The target was a putative toxin-antitoxin system toxin component of the PIN family, from the DPANN group.

Target sequence: MRVILDTNVFISGIFWEGNYCSQIIDLWMKGKFELVVSKDTLDELVKTLKSFKIPLKIDLIEDWRKLLIENSICIETSHKLNVIKEDPDDDKFLETAIEGKAEIIVSQDNHLLRLKEFQGIKIITPKEFLDVVGDSI

Starting nanobody sequence: QLQLVETGGGLVKPGGSLRLSCVVSGFSLIIYPMAWVRQAPGKELEWVSSIYAYRGRTYYEDSVKGRFTISTDNAKNTLYLQMSSLKPEDTAVYYCARKGIRTGGFDYWGQGTQVTVSS

This is the structural model for those sequences.
């Protein structure tokens, strides 16, 4: 199963416990699904980590980046979309999903979530994703 | 190259204390979950304790709760197991192990350090 996590799902899952996002990160680290990233989505994550309220050392941010590159399906996007007019920066997740042949985008962003589905790619909440993986396990 | 090197084992009397160390190289102790696993003579491997340093979470096997403390010193890239109130049944080879990302098990192990609790 090929899955995209939006930036906030990743950050919430990494730095906080007892939430749906942290359970999703644990499932990924156990190999329960394939994570898809692109240069654009990874760059957004790194940029967000660098500006994060909790002070992170640069070498720790690079260790996370390396972990993701080594343990994810890494693709390059060449096609620009113009789908999410309210926040065009979210189009990178749709572009990455198409190029990476992702089945699911997991998001907490209402702009992405209200699409529900895009070109056969389901856009669901962290809770909904845990229900899907729970049925498959 | 990845290395895990345990030290600090030895002979100790019941009720005594030891601190095991595991110096790692080639990866981040903050990101990779780490564990101590032990094997008593003639027994199967037994999970002892785990640490998820990026979340500050620690876990313990029931028989060691309150007696053992797992920790890291990230500046020294070192994992610790502080053992106190040691019992003869704690006698084992203690291994430092890294939990593999996406493999469901431990992918790198140290050579182990012997702990013997005896009168």
């Amino acid at each position: 199963m090929r899955v995209i996590l939006d930036t906030n799902v990743f950050i919430s899952g990494i730095f906080w416990e007892g939430n749906y996002c942290s359970q999703i990160i644990d499932l990924w680290m156990k190999g329960k699904f394939e994570l898809v990233v692109s240069k654009d989505t990874l760059d957004e994550l790194v940029k967000t980590l660098k500006s994060f309220k909790i002070p992170l050392k640069i070498d720790l941010i690079e260790d996370w980046r390396k972990l993701l590159i080594e343990n994810s399906i890494c693709i390059e996007t060449s096609h620009k979309l113009n789908v999410i007019k309210e926040d065009p920066d979210d189009d990178k997740f749709l572009e990455t999903a198409i190029e990476g042949k992702a089945e699911i985008i997991v998001s907490q962003d209402n702009h992405l979530l209200r699409l529900k589905e895009f070109q056969g790619i389901k856009i669901i909440t962290p809770k909904e994703f845990l229900d899907v993986v729970g049925d498959s396990i | 190259q990845l290395q895990l090197v345990e030290t600090g084992g030895g002979l100790v009397k019941p009720g005594g204390s030891l601190r095991l160390s595991c110096v790692v190289s080639g990866f981040s102790l903050i990101i990779y979950p780490m564990a101590w696993v032990r094997q008593a003579p003639g027994k199967e491997l037994e999970w002892v304790s785990s640490i998820y340093a990026y979340r500050g979470r620690t876990y313990y096997e029931d028989s060691v709760k309150g007696r053992f403390t797992i920790s890291t010193d990230n500046a020294k890239n070192t994992l610790y197991l502080q053992m106190s109130s040691l019992k003869p049944e704690d006698t084992a080879v203690y291994y430092c192990a890294r939990k593999g990302i996406r493999t469901g098990g431990f992918d790198y192990w140290g050579q182990g350090t012997q702990v013997t609790v005896s009168s």

Every structure and every effect on binding described here was computed rather than measured.

The first candidate, I30->S in the nanobody's CDR1 loop, seemed to help predicted binding. Isoleucine had rested against L60 on a target helix, whereas the small serine only grazed L60 and D63. Elsewhere, the binder's Y52 settled against target M29 and K30, and its Y59 formed a hydrogen bond to K30. Binder I31 lost touch with target L60, and binder R55 with target S22. The benefit may have come from this resettling more than from serine itself. This candidate became the parent sequence.

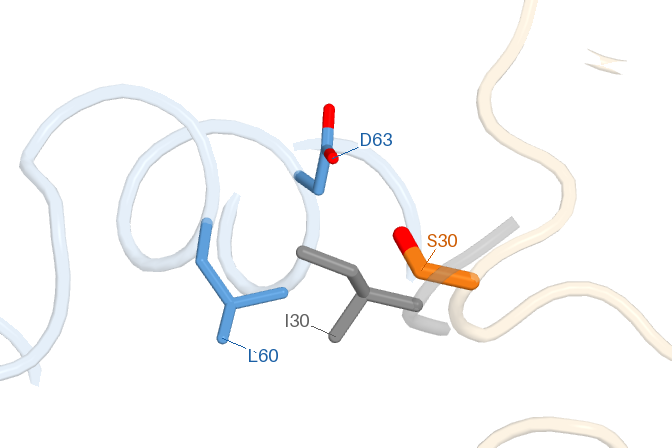
I30->S, with the old side chain in gray, the new one in orange, and target residues L60 and D63 in blue. Throughout, dashed lines are the polar contacts of just the one model drawn; the discussion ignores those that don't recur across predictions.

Applied to the parent sequence, Y54->F in CDR2 was roughly neutral for predicted binding. Tyrosine had hydrogen-bonded to the target's D26 and G13 backbone while leaning on I25, M29 and W64. Phenylalanine, lacking the hydroxyl, gave up those bonds but kept a ring against I14, M29 and W64. Among other shifts, binder R55 gained a salt bridge to target D26, which may have offset the loss. The swap was not kept.

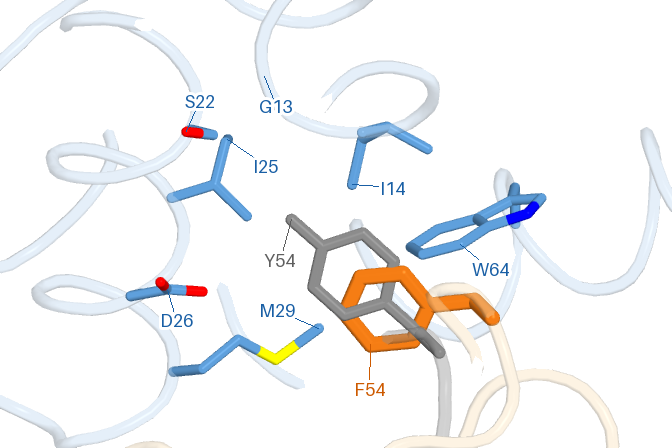
Y54->F among target residues including G13, I14, I25, D26, M29 and W64.

Tighter binding was computed for I31->L in CDR1. Isoleucine had lain against the target's helical residues D63, W64 and L67. Leucine held on to these and also reached L60, while the neighboring binder residue Y32 gained a hydrogen bond to target N71. Leucine is the same size as isoleucine but branches farther from the backbone, a shape that probably suited this largely hydrophobic surface better. The swap joined S30 in the parent sequence.

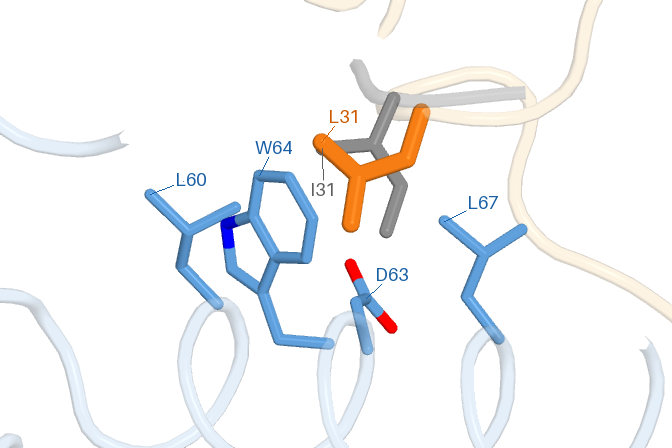
I31->L beside target L60, D63, W64 and L67.

In the L31->R candidate, the modelled interaction was greatly weakened. Where leucine had fitted against target L60, D63, W64 and L67, arginine left the nanobody without a reliable placement. Although the acidic D63 was nearby, a long, charged side chain was probably a poor match for the nonpolar residues around it. Leucine stayed.

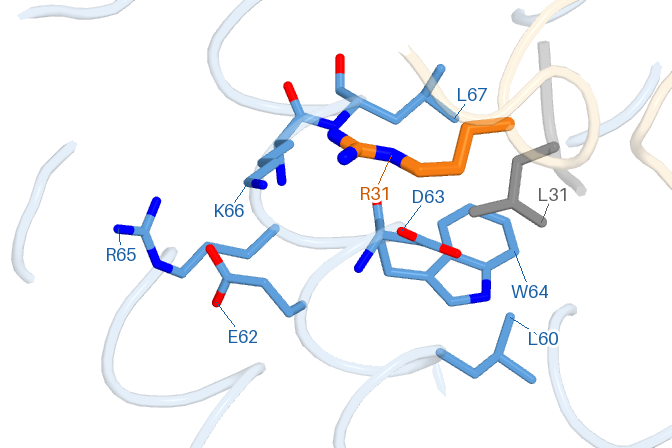
L31->R laid onto the earlier design's pose, with target residues including L60, D63, W64 and L67.

Predicted binding strength for Y52->V in CDR2 was lower than for the parent sequence. Tyrosine had leaned on the target's M29 and K30, but the shorter valine found no lasting contact, and the nanobody shifted. Binder R57 and R102 picked up contacts with target E17 and W28, respectively. However, binder Y32 lost its hydrogen bonds to target E70 and N71, and binder Y54 its bond to the G13 backbone. The tyrosine at 52, which may have helped set the docking angle, was retained.

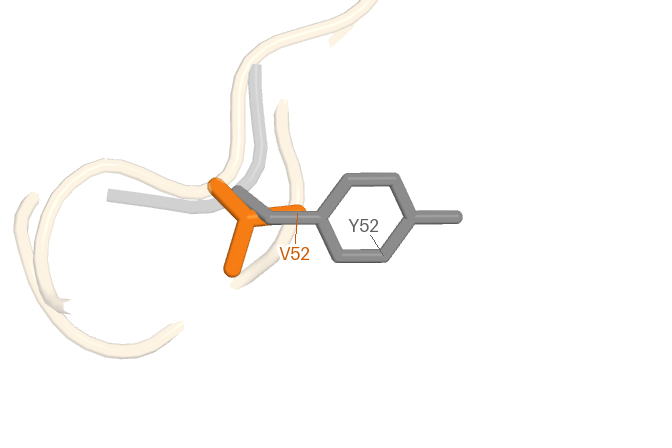
Y52->V, with the old binder laid onto the new pose and no target residue near enough to draw.

The R57->H swap in CDR2 seemed to do little to predicted binding. Arginine's salt bridge with target D26 gave way to a hydrogen bond between histidine and E17, in a target loop. With acidic partners available in both places, one polar contact apparently stood in for the other. The parent sequence kept its arginine.

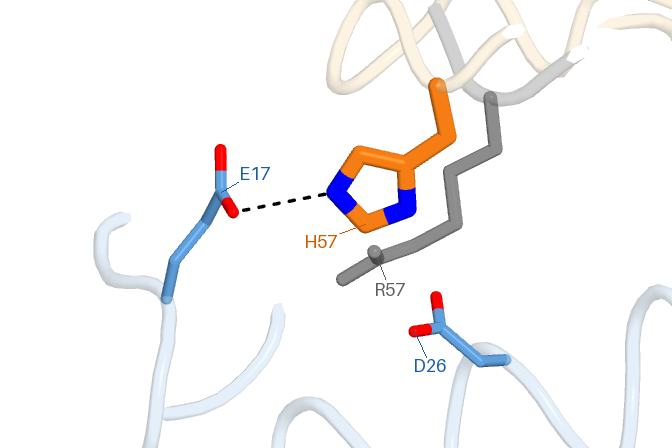
R57->H with target E17 and D26.

Introduced into the parent sequence, L31->H was predicted to strongly disfavor binding. Leucine's fit along the target helix, against L60, D63, W64 and L67, was replaced by no trustworthy arrangement at all. Histidine is flat and fairly polar, and it probably could not imitate a branched hydrocarbon on this surface. The swap was dropped.

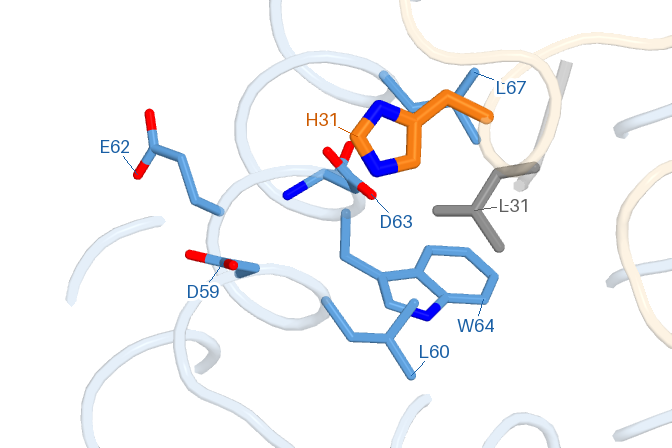
L31->H laid onto the earlier design's pose, near target residues including L60, D63, W64 and L67.

Much weaker binding was computed for R55->I in CDR2. Arginine had donated hydrogen bonds to the target backbone at G13 and W16 while lying alongside E17. Isoleucine has neither that reach nor any side-chain donors, which plausibly explains why the complex could no longer be modelled with confidence. Arginine remained in place.

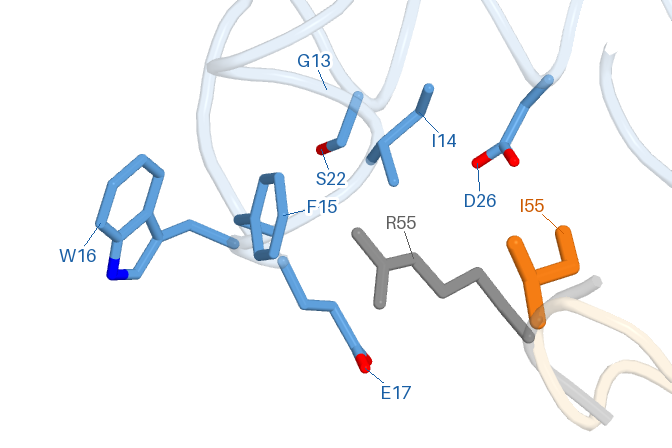
R55->I laid onto the earlier design's pose, with target residues including G13, I14, W16 and E17.

With S28->D in CDR1, the predicted interaction was sharply weakened. Serine had formed a hydrogen bond to the target's D63, and the aspartate candidate had no dependable docking position. A likely reason is that the swap replaced a hydrogen-bond donor with a negative charge right beside another negative charge. It was not carried forward.

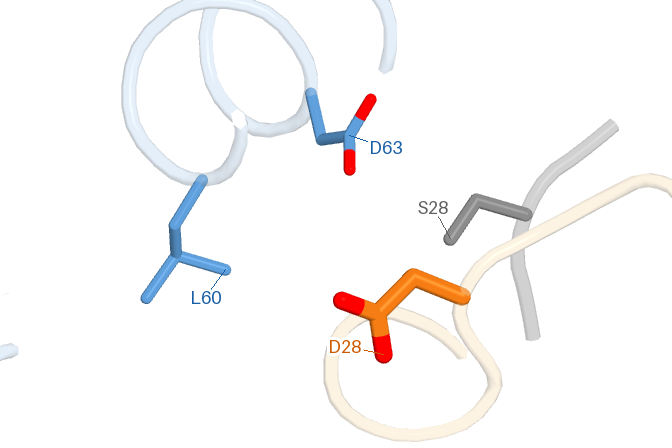
S28->D next to target L60 and D63.

Modelled binding strength for L31->M was far below that of the parent sequence. Methionine still touched the target's D63, W64 and L67 but missed L60, and binder Y59 lost its hydrogen bond to target K30. These modest changes did not fully explain so large a drop, since isoleucine had earlier touched the same residues as methionine. Perhaps a flexible, unbranched chain filled the site less well. Leucine was kept.

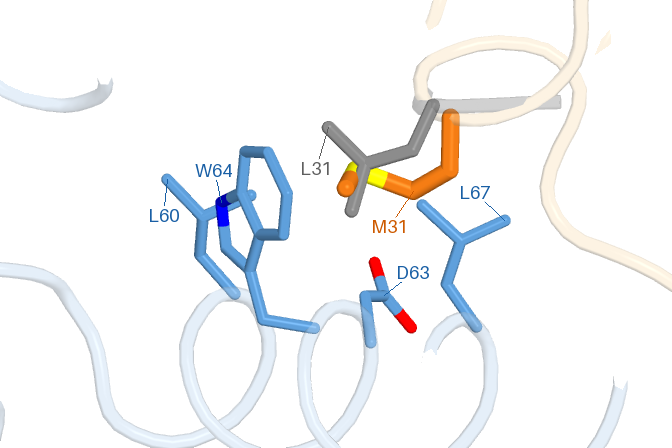
L31->M against target L60, D63, W64 and L67.

The Y52->H swap seemed to hurt predicted binding badly. Histidine did not maintain tyrosine's contacts with target M29 and K30, or establish any of its own. The losses spread: binder Y54 left target I25, binder Y59 lost its hydrogen bond to K30, and binder R102 lost its salt bridge to E34. A smaller, more polar ring apparently could not do tyrosine's job, and the parent sequence was unchanged.

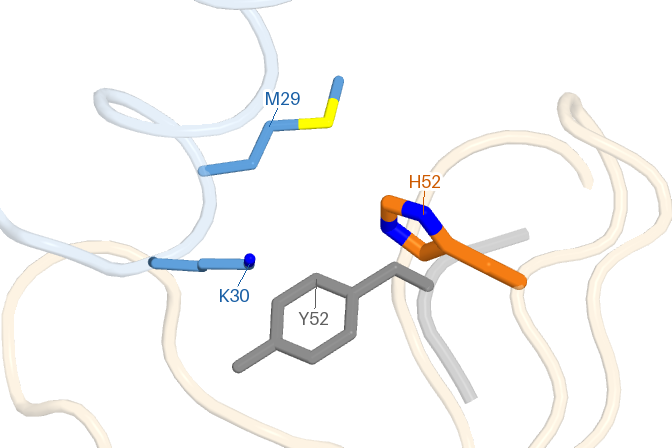
Y52->H with target M29 and K30.

Applied to the parent sequence, R102->Y in CDR3 heavily disfavored binding in the prediction. Arginine had formed a salt bridge with E34, on a target strand, and rested against N71. Tyrosine preserved the N71 contact but had no charge to offer E34. With no other contact changes seen, the missing salt bridge was the likeliest cause. The candidate was set aside.

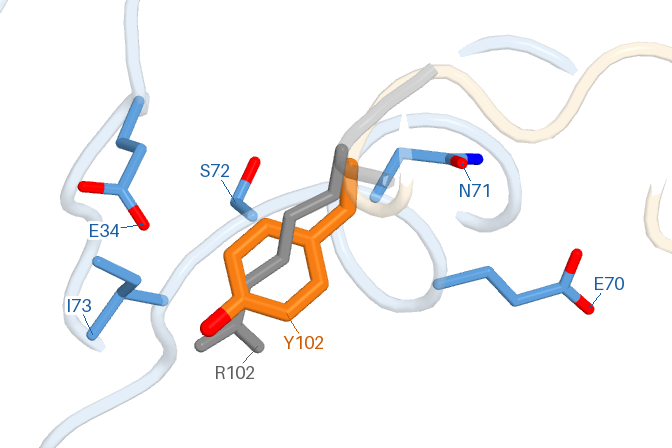
R102->Y near target E34, E70, N71, S72 and I73.

For L31->W, the computed result was far weaker binding. Leucine had nestled against target L60, D63, W64 and L67, but no convincing complex emerged with tryptophan. Its large, rigid double ring was probably too bulky here, suggesting that shape mattered as well as hydrophobicity. The parent sequence retained L31.

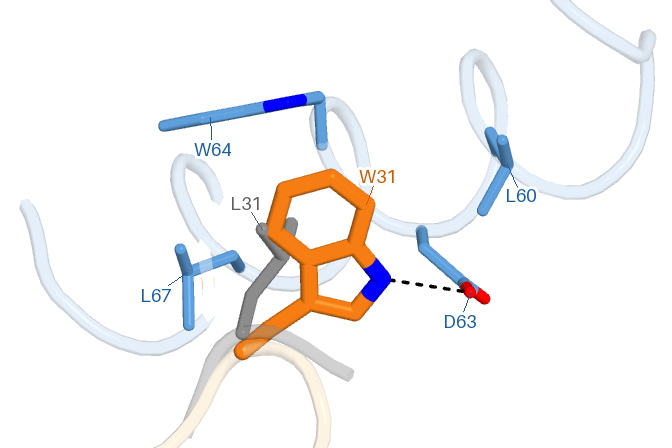
L31->W alongside target L60, D63, W64 and L67.

In the P33->Y candidate, the predicted interaction with the target was strengthened. This CDR1 position made little direct contact either way: proline had skimmed target M29, and tyrosine only brushed M29 and K30. Around it, binder Y54 moved its hydrogen bond from the target backbone at G13 to I14, and traded I25 for L60. Binder S28 drew closer against target D63, while binder Y52 let go of K30. The gain was probably indirect, perhaps because removing proline's backbone constraint or adding bulk let the loops resettle. This became the new parent sequence.

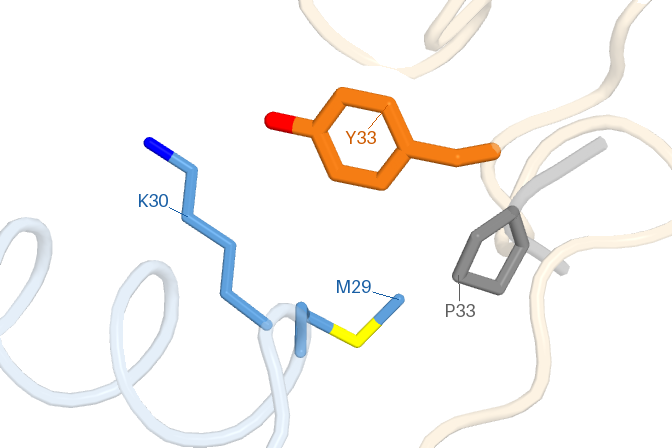
P33->Y beside target M29 and K30.

Expected binding strength for R55->G was much lower than for this new parent. Arginine had been hydrogen-bonding to the target backbone at G13, I14 and W16 and lying against E17. With glycine, the nanobody's position became uncertain. Like isoleucine, glycine lacks side-chain donors, so both results pointed to those bonds as an anchor. The swap was discarded.

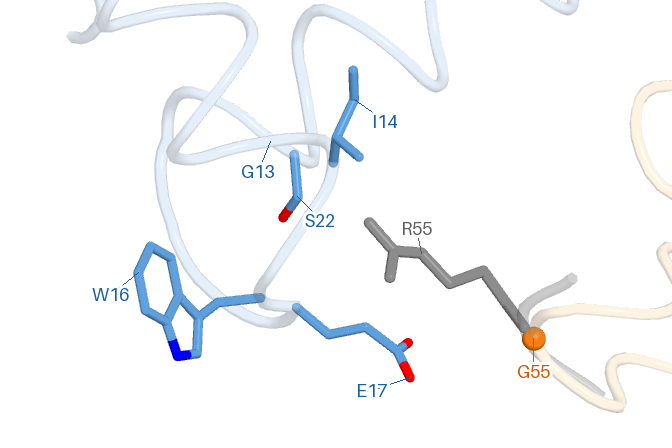
R55->G laid onto the earlier design's pose, with target G13, I14, W16, E17 and S22.

The Y54->G swap seemed to do serious harm to modelled binding. Tyrosine had rested on target L60 and W64 and bonded to the I14 backbone, and without it no reliable binding mode was found. Since phenylalanine had been tolerated in an earlier parent, the ring probably mattered more than the hydroxyl, though glycine may also have loosened the loop. Tyrosine stayed.

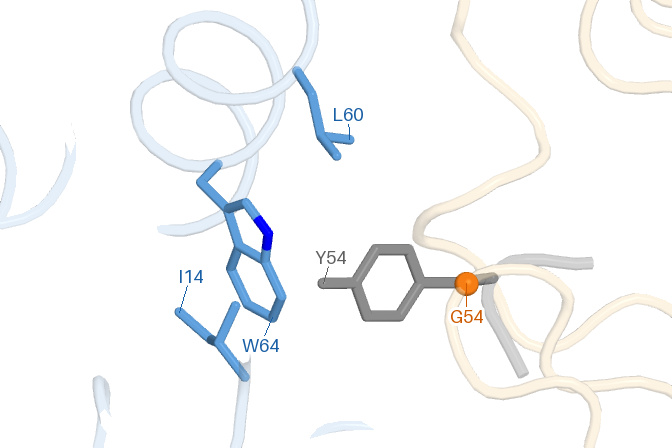
Y54->G with target I14, L60 and W64.

Placed in the parent sequence, Y52->R was predicted to disfavor binding. Arginine kept tyrosine's contact with target M29 and added a salt bridge to D26, while binder Y33 settled onto M29 and K30. These apparent gains did not explain the result. One possibility is that confining another arginine near the binder's R55 and R57 cost more than the bridge returned. The swap was not adopted.

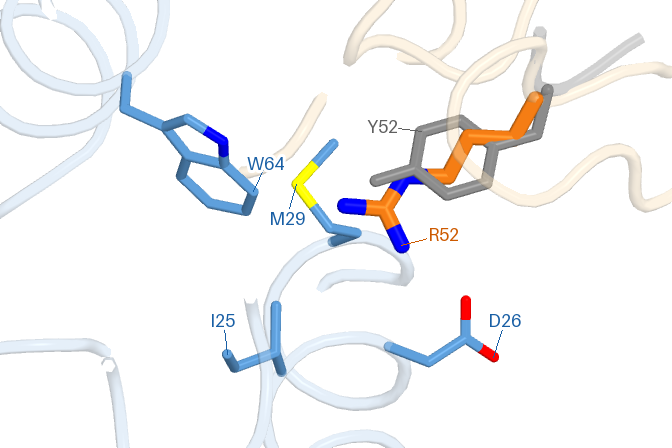
Y52->R among target I25, D26, M29 and W64.

The best design overall carried I30->S + I31->L + P33->Y. It was predicted to bind far better than the starting nanobody, and its interface was modelled with confidence.

Final sequence: QLQLVETGGGLVKPGGSLRLSCVVSGFSLSLYYMAWVRQAPGKELEWVSSIYAYRGRTYYEDSVKGRFTISTDNAKNTLYLQMSSLKPEDTAVYYCARKGIRTGGFDYWGQGTQVTVSS

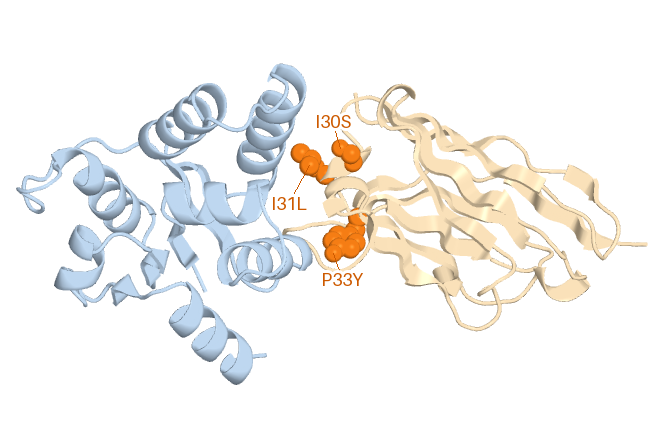
The whole final complex, with the target in pale blue, the binder in pale orange, and the side chains changed by I30->S + I31->L + P33->Y as orange spheres.

Against this target, the predictions favored a closely fitted hydrophobic center. Leucine at binder position 31 suited the helix bearing target D63, W64 and L67 better than isoleucine did. An aromatic ring at binder position 54 lay against target W64, and tyrosine was the best residue tried at binder position 52, facing M29. Binder I101 also covered target W28, M29, L67 and N71, although it was never varied. At positions 30 and 33, serine and tyrosine were preferred, apparently for their effects on other binder residues.

Around that center, the predictions favored specific polar partners: serine at binder position 28 for target D63, arginine at 55 for the target backbone at G13, I14 and W16, and arginine at 102 for target E34. Binder Y32, also untested, supplied hydrogen bonds to target E70 and N71. Position 57 was more forgiving, accepting arginine or histidine near the target's E17 and D26.

The changes to avoid, by the same predictions, were an acidic residue at binder position 28, a charged, aromatic or unbranched side chain at 31, and removal of the ring at 54 or the arginines at 55 and 102. Replacing the tyrosine at 52 was also disfavored, even when the replacement added a salt bridge.